Substitutions in a nanobody directed at a Curtissbacteria toxin-antitoxin repressor

The binder covers a surface formed by the target's N-terminal strand and the helices that follow it, where hydrophobic side chains lie among charged ones. The target is a cytotoxic translational repressor of a toxin-antitoxin stability system from Candidatus Curtissbacteria, or possibly one domain of it. All complexes described here are models, and every binding outcome is a prediction drawn from them.

Target sequence: MKIHFTKRAESTYRRLPPQIQKKVDKQLLLLASNYRHPSLRTRKMGGEDHFEGRIDKKHRFTFVVESGDIYILTIGLHDEGLGKN

Starting nanobody sequence: QVQLQESGGGLVAAGGSLRLSCAASGNGKMIYQMGWYRQAPGKERELVASIFLASITVYADSVKGRFTISRDNAKNTVYLAMASLKPEDTAVYYCAAGTGEFDLDGLGREDEYEYWGQGTQVTVSS

Here is the predicted structure of the unmutated complex.
Amino acid sequence: MKIHFTKRAESTYRRLPPQIQKKVDKQLLLLASNYRHPSLRTRKMGGEDHFEGRIDKKHRFTFVVESGDIYILTIGLHDEGLGKN
Amino acid sequence: QVQLQESGGGLVAAGGSLRLSCAASGNGKMIYQMGWYRQAPGKERELVASIFLASITVYADSVKGRFTISRDNAKNTVYLAMASLKPEDTAVYYCAAGTGEFDLDGLGREDEYEYWGQGTQVTVSS
């Protein structure tokens, strides 16, 4: 299983504080092994194809699963409208 | 195109410490994985340590507890802190970088690294 970043997700990751980057890294390891891991708090969004996972109290990421791979679409603060379209 | 510049090698007595650095420069592609490999005369090149993103690490069993890989906030420089050095650690140490996507099974695999430094000699005297 591979995890792909969109260009948007790459750009956001690069700008995150180091402490948040480490939390993202931890969640990506969990996601790669089991996207249903309880610490991820994975939930479906708006429809059948998009998911949200938790990074910490304030930060979330959104992703899709396609052909056995995971595509990270957005990373950011919970209130910034991630995946709400 | 990524260019890698190693520094910090040299001669050290057994039990001593060294810190290797590797600076990456290039065309702005994200470097997902950086690592250190080493090759002693007459031996195959082997993984020492690798770091993916900011904090996902793997170490060779022979260096666990003695070596620490780290990467700075800008992700442009990787470090290898080497402690409790042994004569068996004597080798040319190579920095490597990969721009490939995250693959848990590929972490630390030599074929995931596209760019390689020229190497820096570490010699540990008994």
């Amino acid at each position: 299983m591979k995890i792909h970043f969109t260009k948007r997700a790459e750009s956001t990751y690069r700008r995150l504080p180091p402490q948040i980057q480490k939390k993202v890294d931890k969640q990506l390891l969990l996601l790669a092994s089991n996207y249903r891991h309880p610490s991820l708090r994975t939930r479906k969004m708006g429809g059948e194809d998009h998911f949200e996972g938790r990074i910490d109290k304030k930060h979330r990421f959104t992703f899709v699963v396609e052909s056995g791979d995971i595509y990270i679409l957005t990373i950011g603060l919970h209130d910034e409208g991630l995946g709400k379209n | 195109q990524v260019q890698l510049q190693e520094s910090g090698g040299g001669l050290v007595a057994a039990g001593g410490s060294l810190r290797l650095s590797c600076a990456a420069s290039g065309n702005g592609k994200m470097i997902y994985q950086m690592g250190w490999y080493r090759q002693a005369p007459g031996k195959e090149r082997e993984l020492v340590a690798s770091i993916f993103l900011a904090s996902i690490t793997v170490y060779a069993d022979s260096v666990k507890g003695r070596f620490t890989i780290s990467r700075d906030n800008a992700k442009n420089t990787v470090y290898l802190a080497m402690a409790s050095l042994k004569p068996e650690d004597t080798a040319v140490y190579y920095c490597a970088a990969g721009t490939g996507e995250f693959d848990l099974d590929g972490l630390g695999r030599e074929d995931e690294y596209e760019y390689w430094g020229q190497g820096t000699q570490v010699t540990v005297s008994s």

Residues are numbered sequentially along each chain, without an antibody numbering scheme, and belong to the binder unless assigned to the target. Each step modifies the incumbent, the best design so far, and is compared with it.

The first step combines Met30Glu, Ala54Glu and Phe102Trp, and is predicted to bind far worse. In the starting design, Met30 in CDR1 lies against target Glu10, Tyr13 and Arg14, the backbone of Ala54 in CDR2 hydrogen-bonds to target Tyr13 and Asp25, and Phe102 in CDR3 meets target Ile3 and Ala32. The variant has no reliable pose. New carboxylates near acidic target residues may be responsible, but no substitution is isolated.

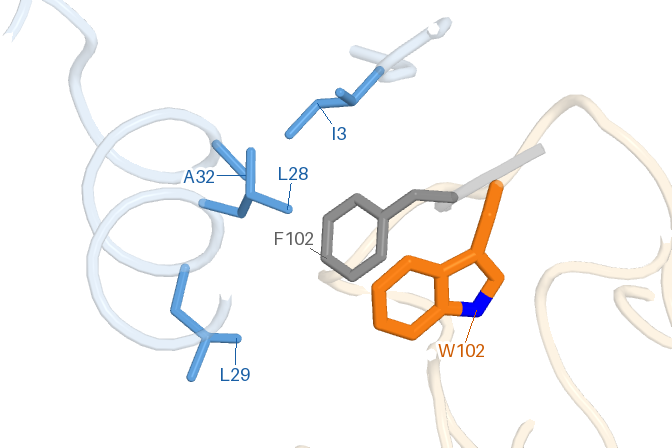
Phe102Trp beside target Ile3, Leu28, Leu29 and Ala32, with the old side chain gray, the new one orange and target residues blue. Each close-up shows one of several predicted models, with close polar atoms joined by dashes; a bond that most other predictions lack is treated as absent in the text.

With Tyr32Leu, Ser55Trp and Asp103Asn, predicted binding is about unchanged. Leu32 gives up tyrosine's hydrogen bond to target Glu10, and Asn103 loses contact with target Lys2. Trp55 trades serine's side-chain bond to target Asp25 for one to Gln21 and spreads along that helix. The pose shifts, and gains may offset losses.

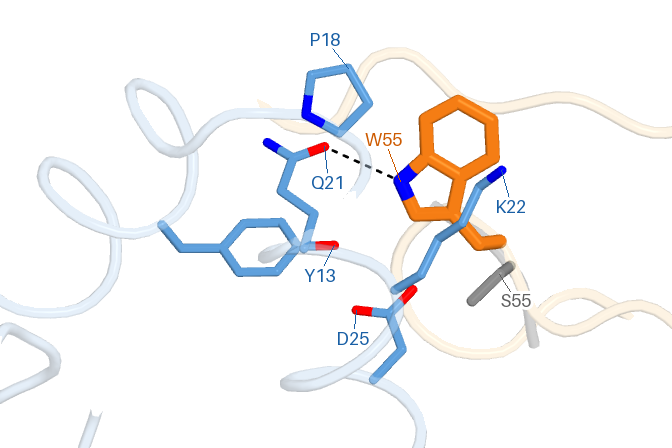
Ser55Trp with target Tyr13, Pro18, Gln21, Lys22 and Asp25.

Leu53Ala, alone, is predicted to bind far worse. Leucine in this CDR2 position rests against target Tyr13 and Asp25, and with alanine no dependable pose emerges. A methyl group is probably too small to fill the space between the helices.

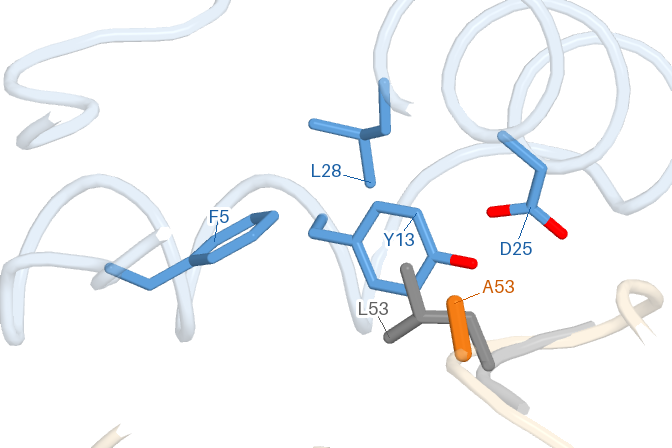
Leu53Ala with target Phe5, Tyr13, Asp25 and Leu28.

Met30Phe makes little difference to predicted binding. The ring meets the same target residues as methionine, Glu10, Tyr13 and Arg14, which suggests that either large nonpolar side chain suits this helix face.

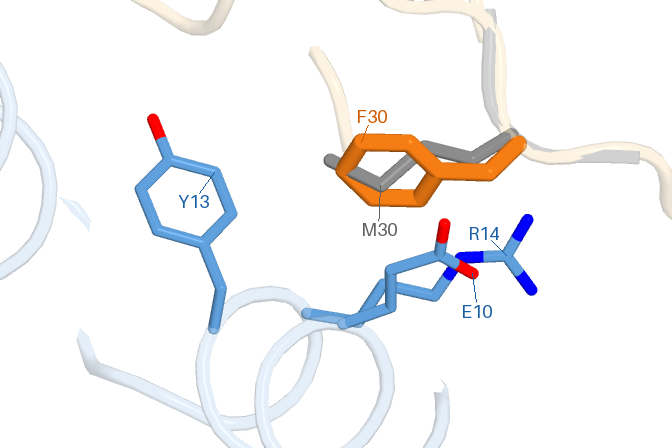
Met30Phe with target Glu10, Tyr13 and Arg14.

The Leu53Asp variant is predicted to bind far worse, and cannot be placed with confidence. Aspartate brings a negative charge where leucine touched target Asp25. Since neutral alanine also fares badly, the loss of hydrophobic bulk may be explanation enough.

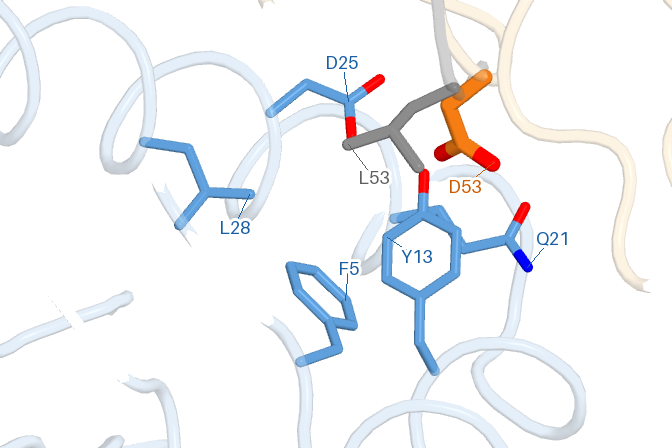
Leu53Asp, laid onto the earlier design's pose, with target Phe5, Tyr13, Gln21, Asp25 and Leu28.

For Glu101Asn, in CDR3, the prediction is essentially level. Asparagine loses glutamate's hydrogen bond to target His4 but lies against both His4 and Lys2, so that bond appears dispensable.

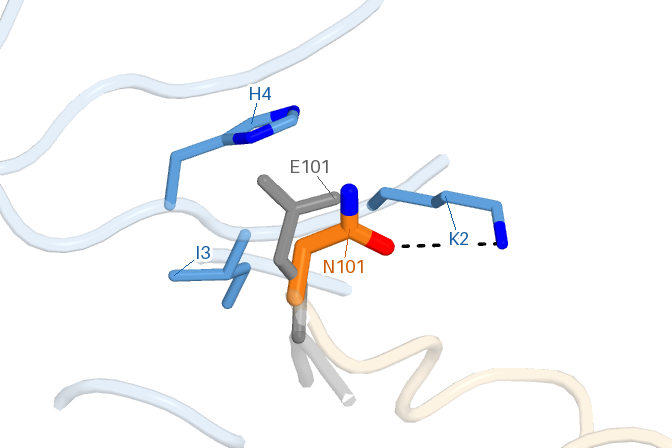
Glu101Asn with target Lys2, Ile3 and His4.

Glu101Gly is predicted to bind better and becomes the incumbent. Glycine only grazes target Ile3 and His4, but Tyr32 now reaches target His4, Met30 reaches target Phe5, and the backbone of framework Ala74 bonds to target Arg14. Because asparagine removes the charge without benefit, the gain plausibly comes from glycine's small size or flexibility, which may let neighbouring residues settle against the strand.

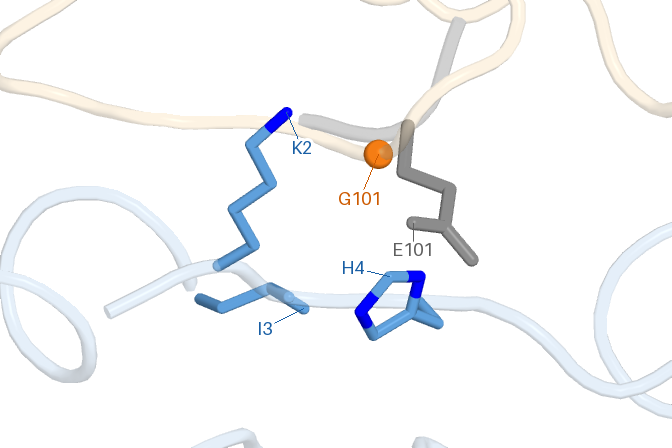
Glu101Gly with target Lys2, Ile3 and His4.

Together in CDR2, Phe52Val, Ser55Asp and Ile56Val give a design predicted to bind far worse. Asp55 forms a salt bridge with target Lys22 but lacks serine's side-chain bond to target Asp25, and both valines lose touch with Asp25. The salt bridge apparently cannot offset some mix of reduced packing and repulsion between aspartates.

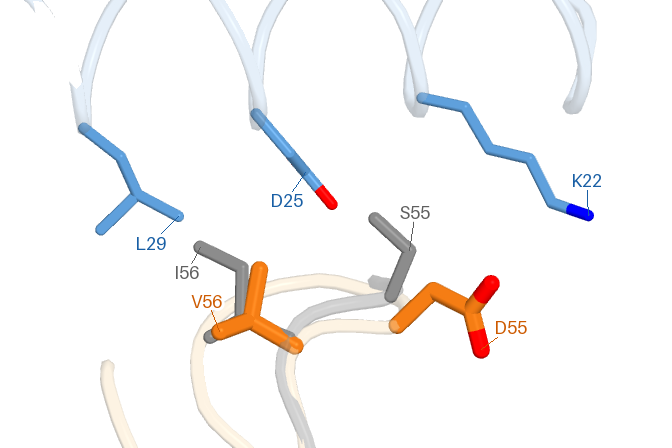
Ser55Asp and Ile56Val with target Lys22, Asp25 and Leu29.

The next step joins Lys29Ser, Tyr32Lys and Ile56His, and is predicted to bind much worse. Position 29 remains marginal. Lys32 pairs with target Glu10 but gives up tyrosine's contact with target His4 and its hydrogen bond to the backbone of target Phe5. His56 keeps target Leu29 but loses Asp25. Again a new salt bridge accompanies a poorer design.

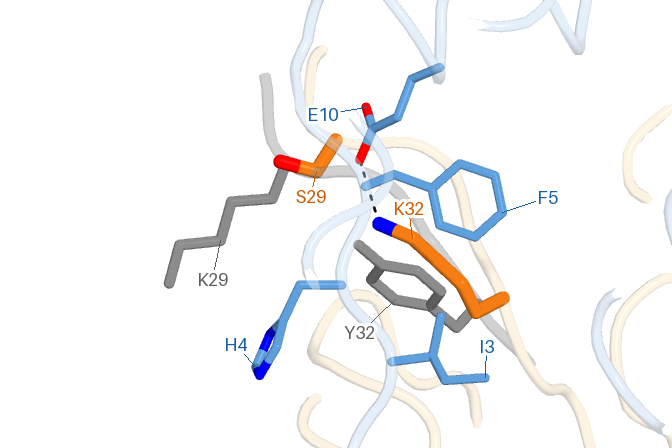
Tyr32Lys and Lys29Ser with target Ile3, His4, Phe5 and Glu10.

Lys29Arg, Gly100Ser and Phe102Trp are together predicted to bind worse. Arg29 and Ser100 behave like their predecessors. Trp102 keeps the backbone hydrogen bond with target Ile3 but exchanges target Ala32 for Leu28, while Leu104 leaves target Ser33. The larger ring may fit less well, though it is not tested alone.

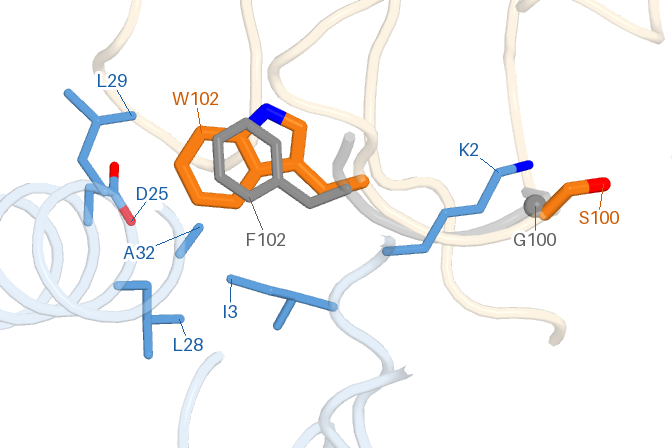
Phe102Trp and Gly100Ser with target Lys2, Ile3, Asp25, Leu28, Leu29 and Ala32.

On its own, Lys29Ser is predicted to bind about as well as the incumbent. Only a glancing contact with target Glu10 disappears, so the earlier loss involving this substitution more likely arose from Tyr32Lys, Ile56His or both.

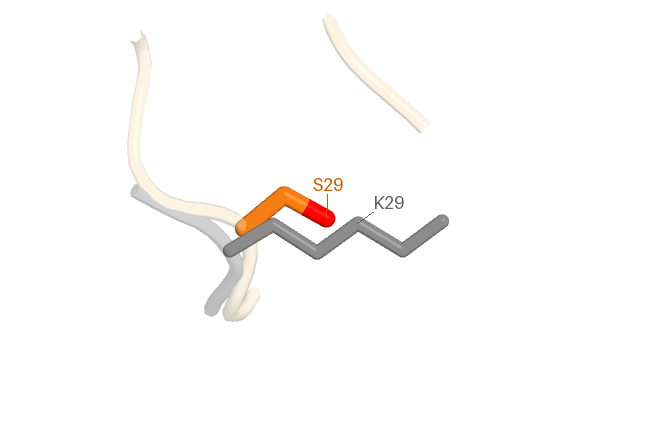
Lys29Ser, with no target residue close enough to be drawn.

A design bearing Met30Val, Ser55Tyr and Phe102Tyr is predicted to bind far worse. Val30 no longer reaches target Phe5. Tyr55 lies along target Gln21 and Lys22 but lacks the side-chain bond to Asp25, and Tyr102 loses its side-chain contacts with target Ile3 and Ala32. Thinner hydrophobic coverage is a reasonable, unproven cause.

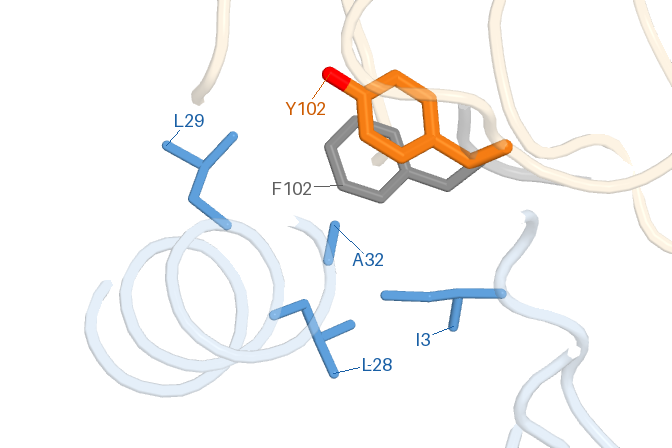
Phe102Tyr with target Ile3, Leu28, Leu29 and Ala32.

Gln33Glu, in CDR1, is predicted to bind worse. Neither side chain makes lasting contact with the target, so the contacts leave this result unexplained.

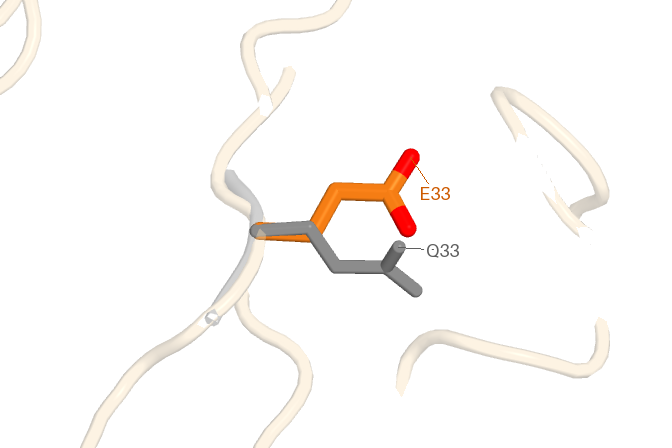
Gln33Glu, with no target residue near enough to be shown.

When Met30Phe, Gln33Glu and Glu112Gln are combined, predicted binding holds roughly steady. Phe30 adds target Tyr13 and Arg14 to methionine's Phe5 and Glu10, Glu33 stays out of contact, and Gln112 in CDR3 loses the salt bridge to target Lys2. The ring's broader coverage may compensate for the other changes.

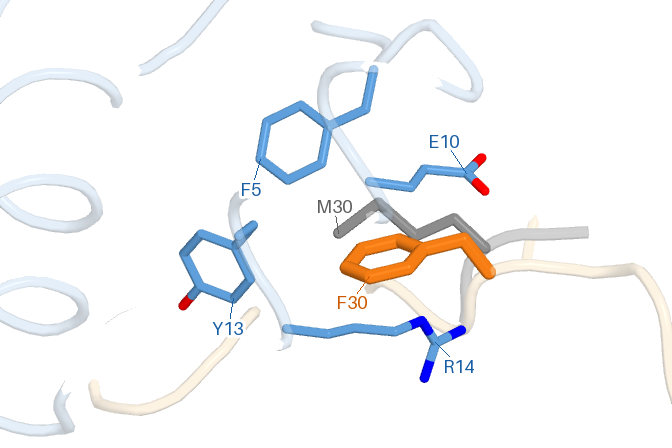
Met30Phe with target Phe5, Glu10, Tyr13 and Arg14.

Phe102Lys alone is predicted to bind far worse. The backbone hydrogen bond with target Ile3 survives, but the ring's contacts with target Ile3, Leu29 and Ala32 vanish. This nonpolar patch evidently needs more than backbone pairing and offers a charged side chain little in return.

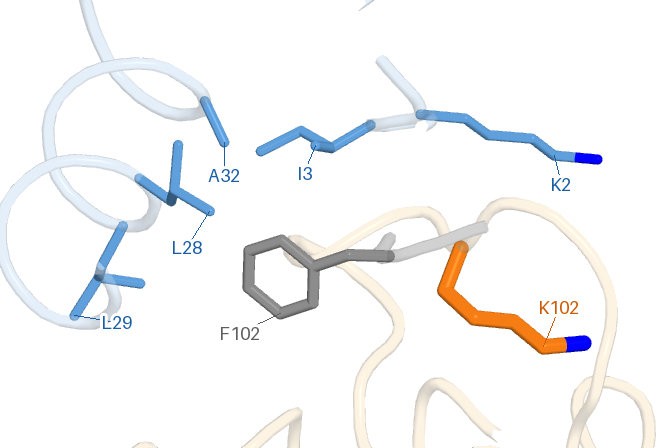
Phe102Lys with target Lys2, Ile3, Leu28, Leu29 and Ala32.

Leu53Arg, Ile56His and Gly101Asn yield a variant predicted to bind far worse, with no trustworthy pose. They replace hydrophobic residues resting on target Asp25 and Leu29 and restore a side chain beside target His4. The result fits the sensitivity of position 53, although all three may contribute.

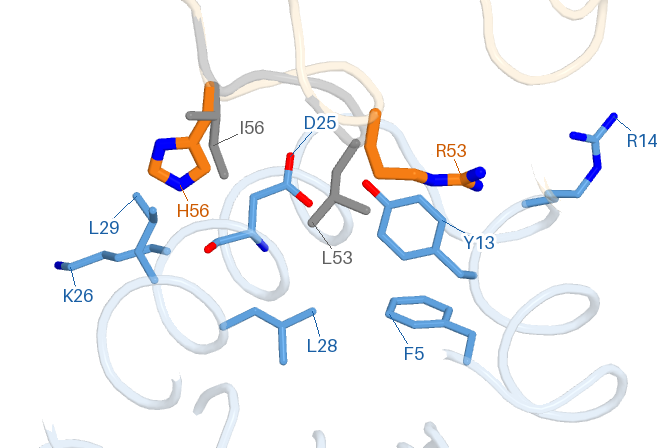
Leu53Arg and Ile56His, laid onto the earlier design's pose, with target Phe5, Tyr13, Arg14, Asp25, Lys26, Leu28 and Leu29.

The combination of Met30Phe, Thr57Pro and Leu107Phe is predicted to bind better and is carried forward. Phe30 again extends to target Tyr13 and Arg14, while Phe52 gains target Leu28 and Leu29, and Leu53 gains target Tyr13. Framework hydrogen bonds to target Arg14 are lost. Positions 57 in CDR2 and 107 in CDR3 make no steady contact before or after, but could shape their loops. Met30Phe was neutral in the starting design, and the credit cannot be given to any one substitution.

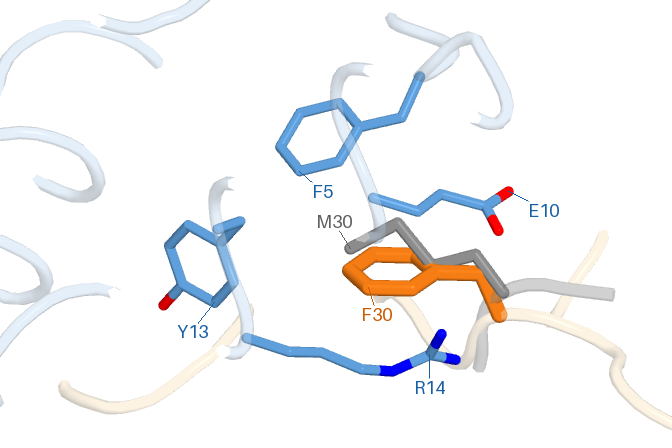
Met30Phe among target Phe5, Glu10, Tyr13 and Arg14.

Gly28Ile, Val58Leu and Arg109Glu leave predicted binding about where it was, and are not retained. Ile28 in CDR1 loses glycine's backbone hydrogen bond to target Lys7, seemingly at little cost, and the other two positions remain clear of the target.

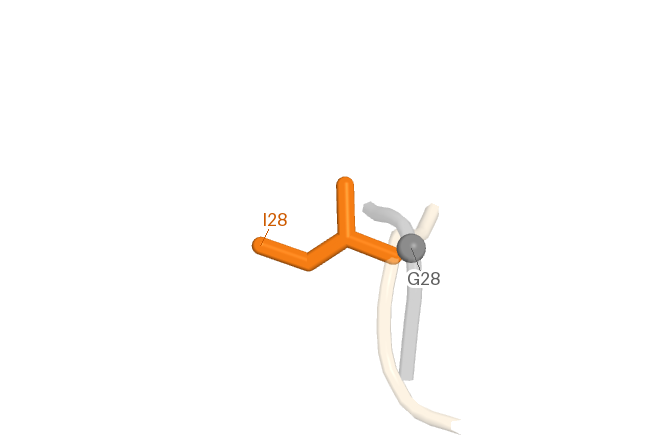
Gly28Ile, with no target residue within drawing range.

The best design overall therefore carries Met30Phe, Thr57Pro, Glu101Gly and Leu107Phe. It is predicted to bind far better than the start, and its interface is modelled with confidence.

Final sequence: QVQLQESGGGLVAAGGSLRLSCAASGNGKFIYQMGWYRQAPGKERELVASIFLASIPVYADSVKGRFTISRDNAKNTVYLAMASLKPEDTAVYYCAAGTGGFDLDGFGREDEYEYWGQGTQVTVSS

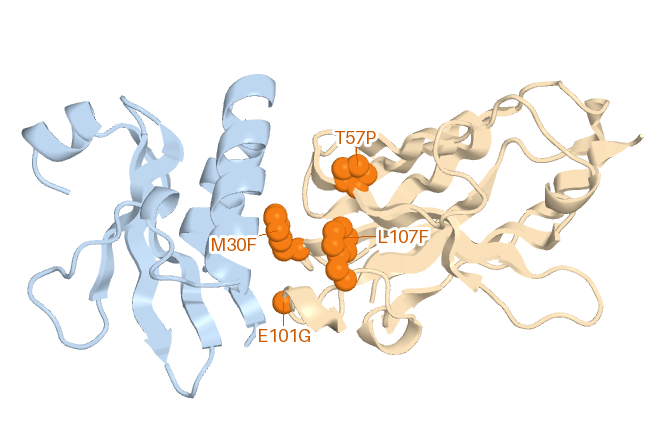
The final complex, with the target pale blue, the binder pale orange and side chains that differ from the start as orange spheres.

The predictions favor a binder that covers this target's nonpolar surface and hydrogen-bonds along its N-terminal strand. The clearest preferences are for leucine at 53, against target Phe5, Tyr13 and Asp25, and phenylalanine at 102, against target Leu29 with its backbone paired to target Ile3. Glycine is preferred at 101, and position 30 suits a large nonpolar side chain. On evidence from combined substitutions only, Tyr32, Phe52 and Ile56 are worth keeping, as is the hydrogen bonding of Ala54 and Ser55 to target Asp25. Position 29 appears permissive. The models argue against shrinking or charging residue 53, placing lysine at 102, introducing Gln33Glu alone, and trading packing for salt bridges with target Glu10 or Lys22.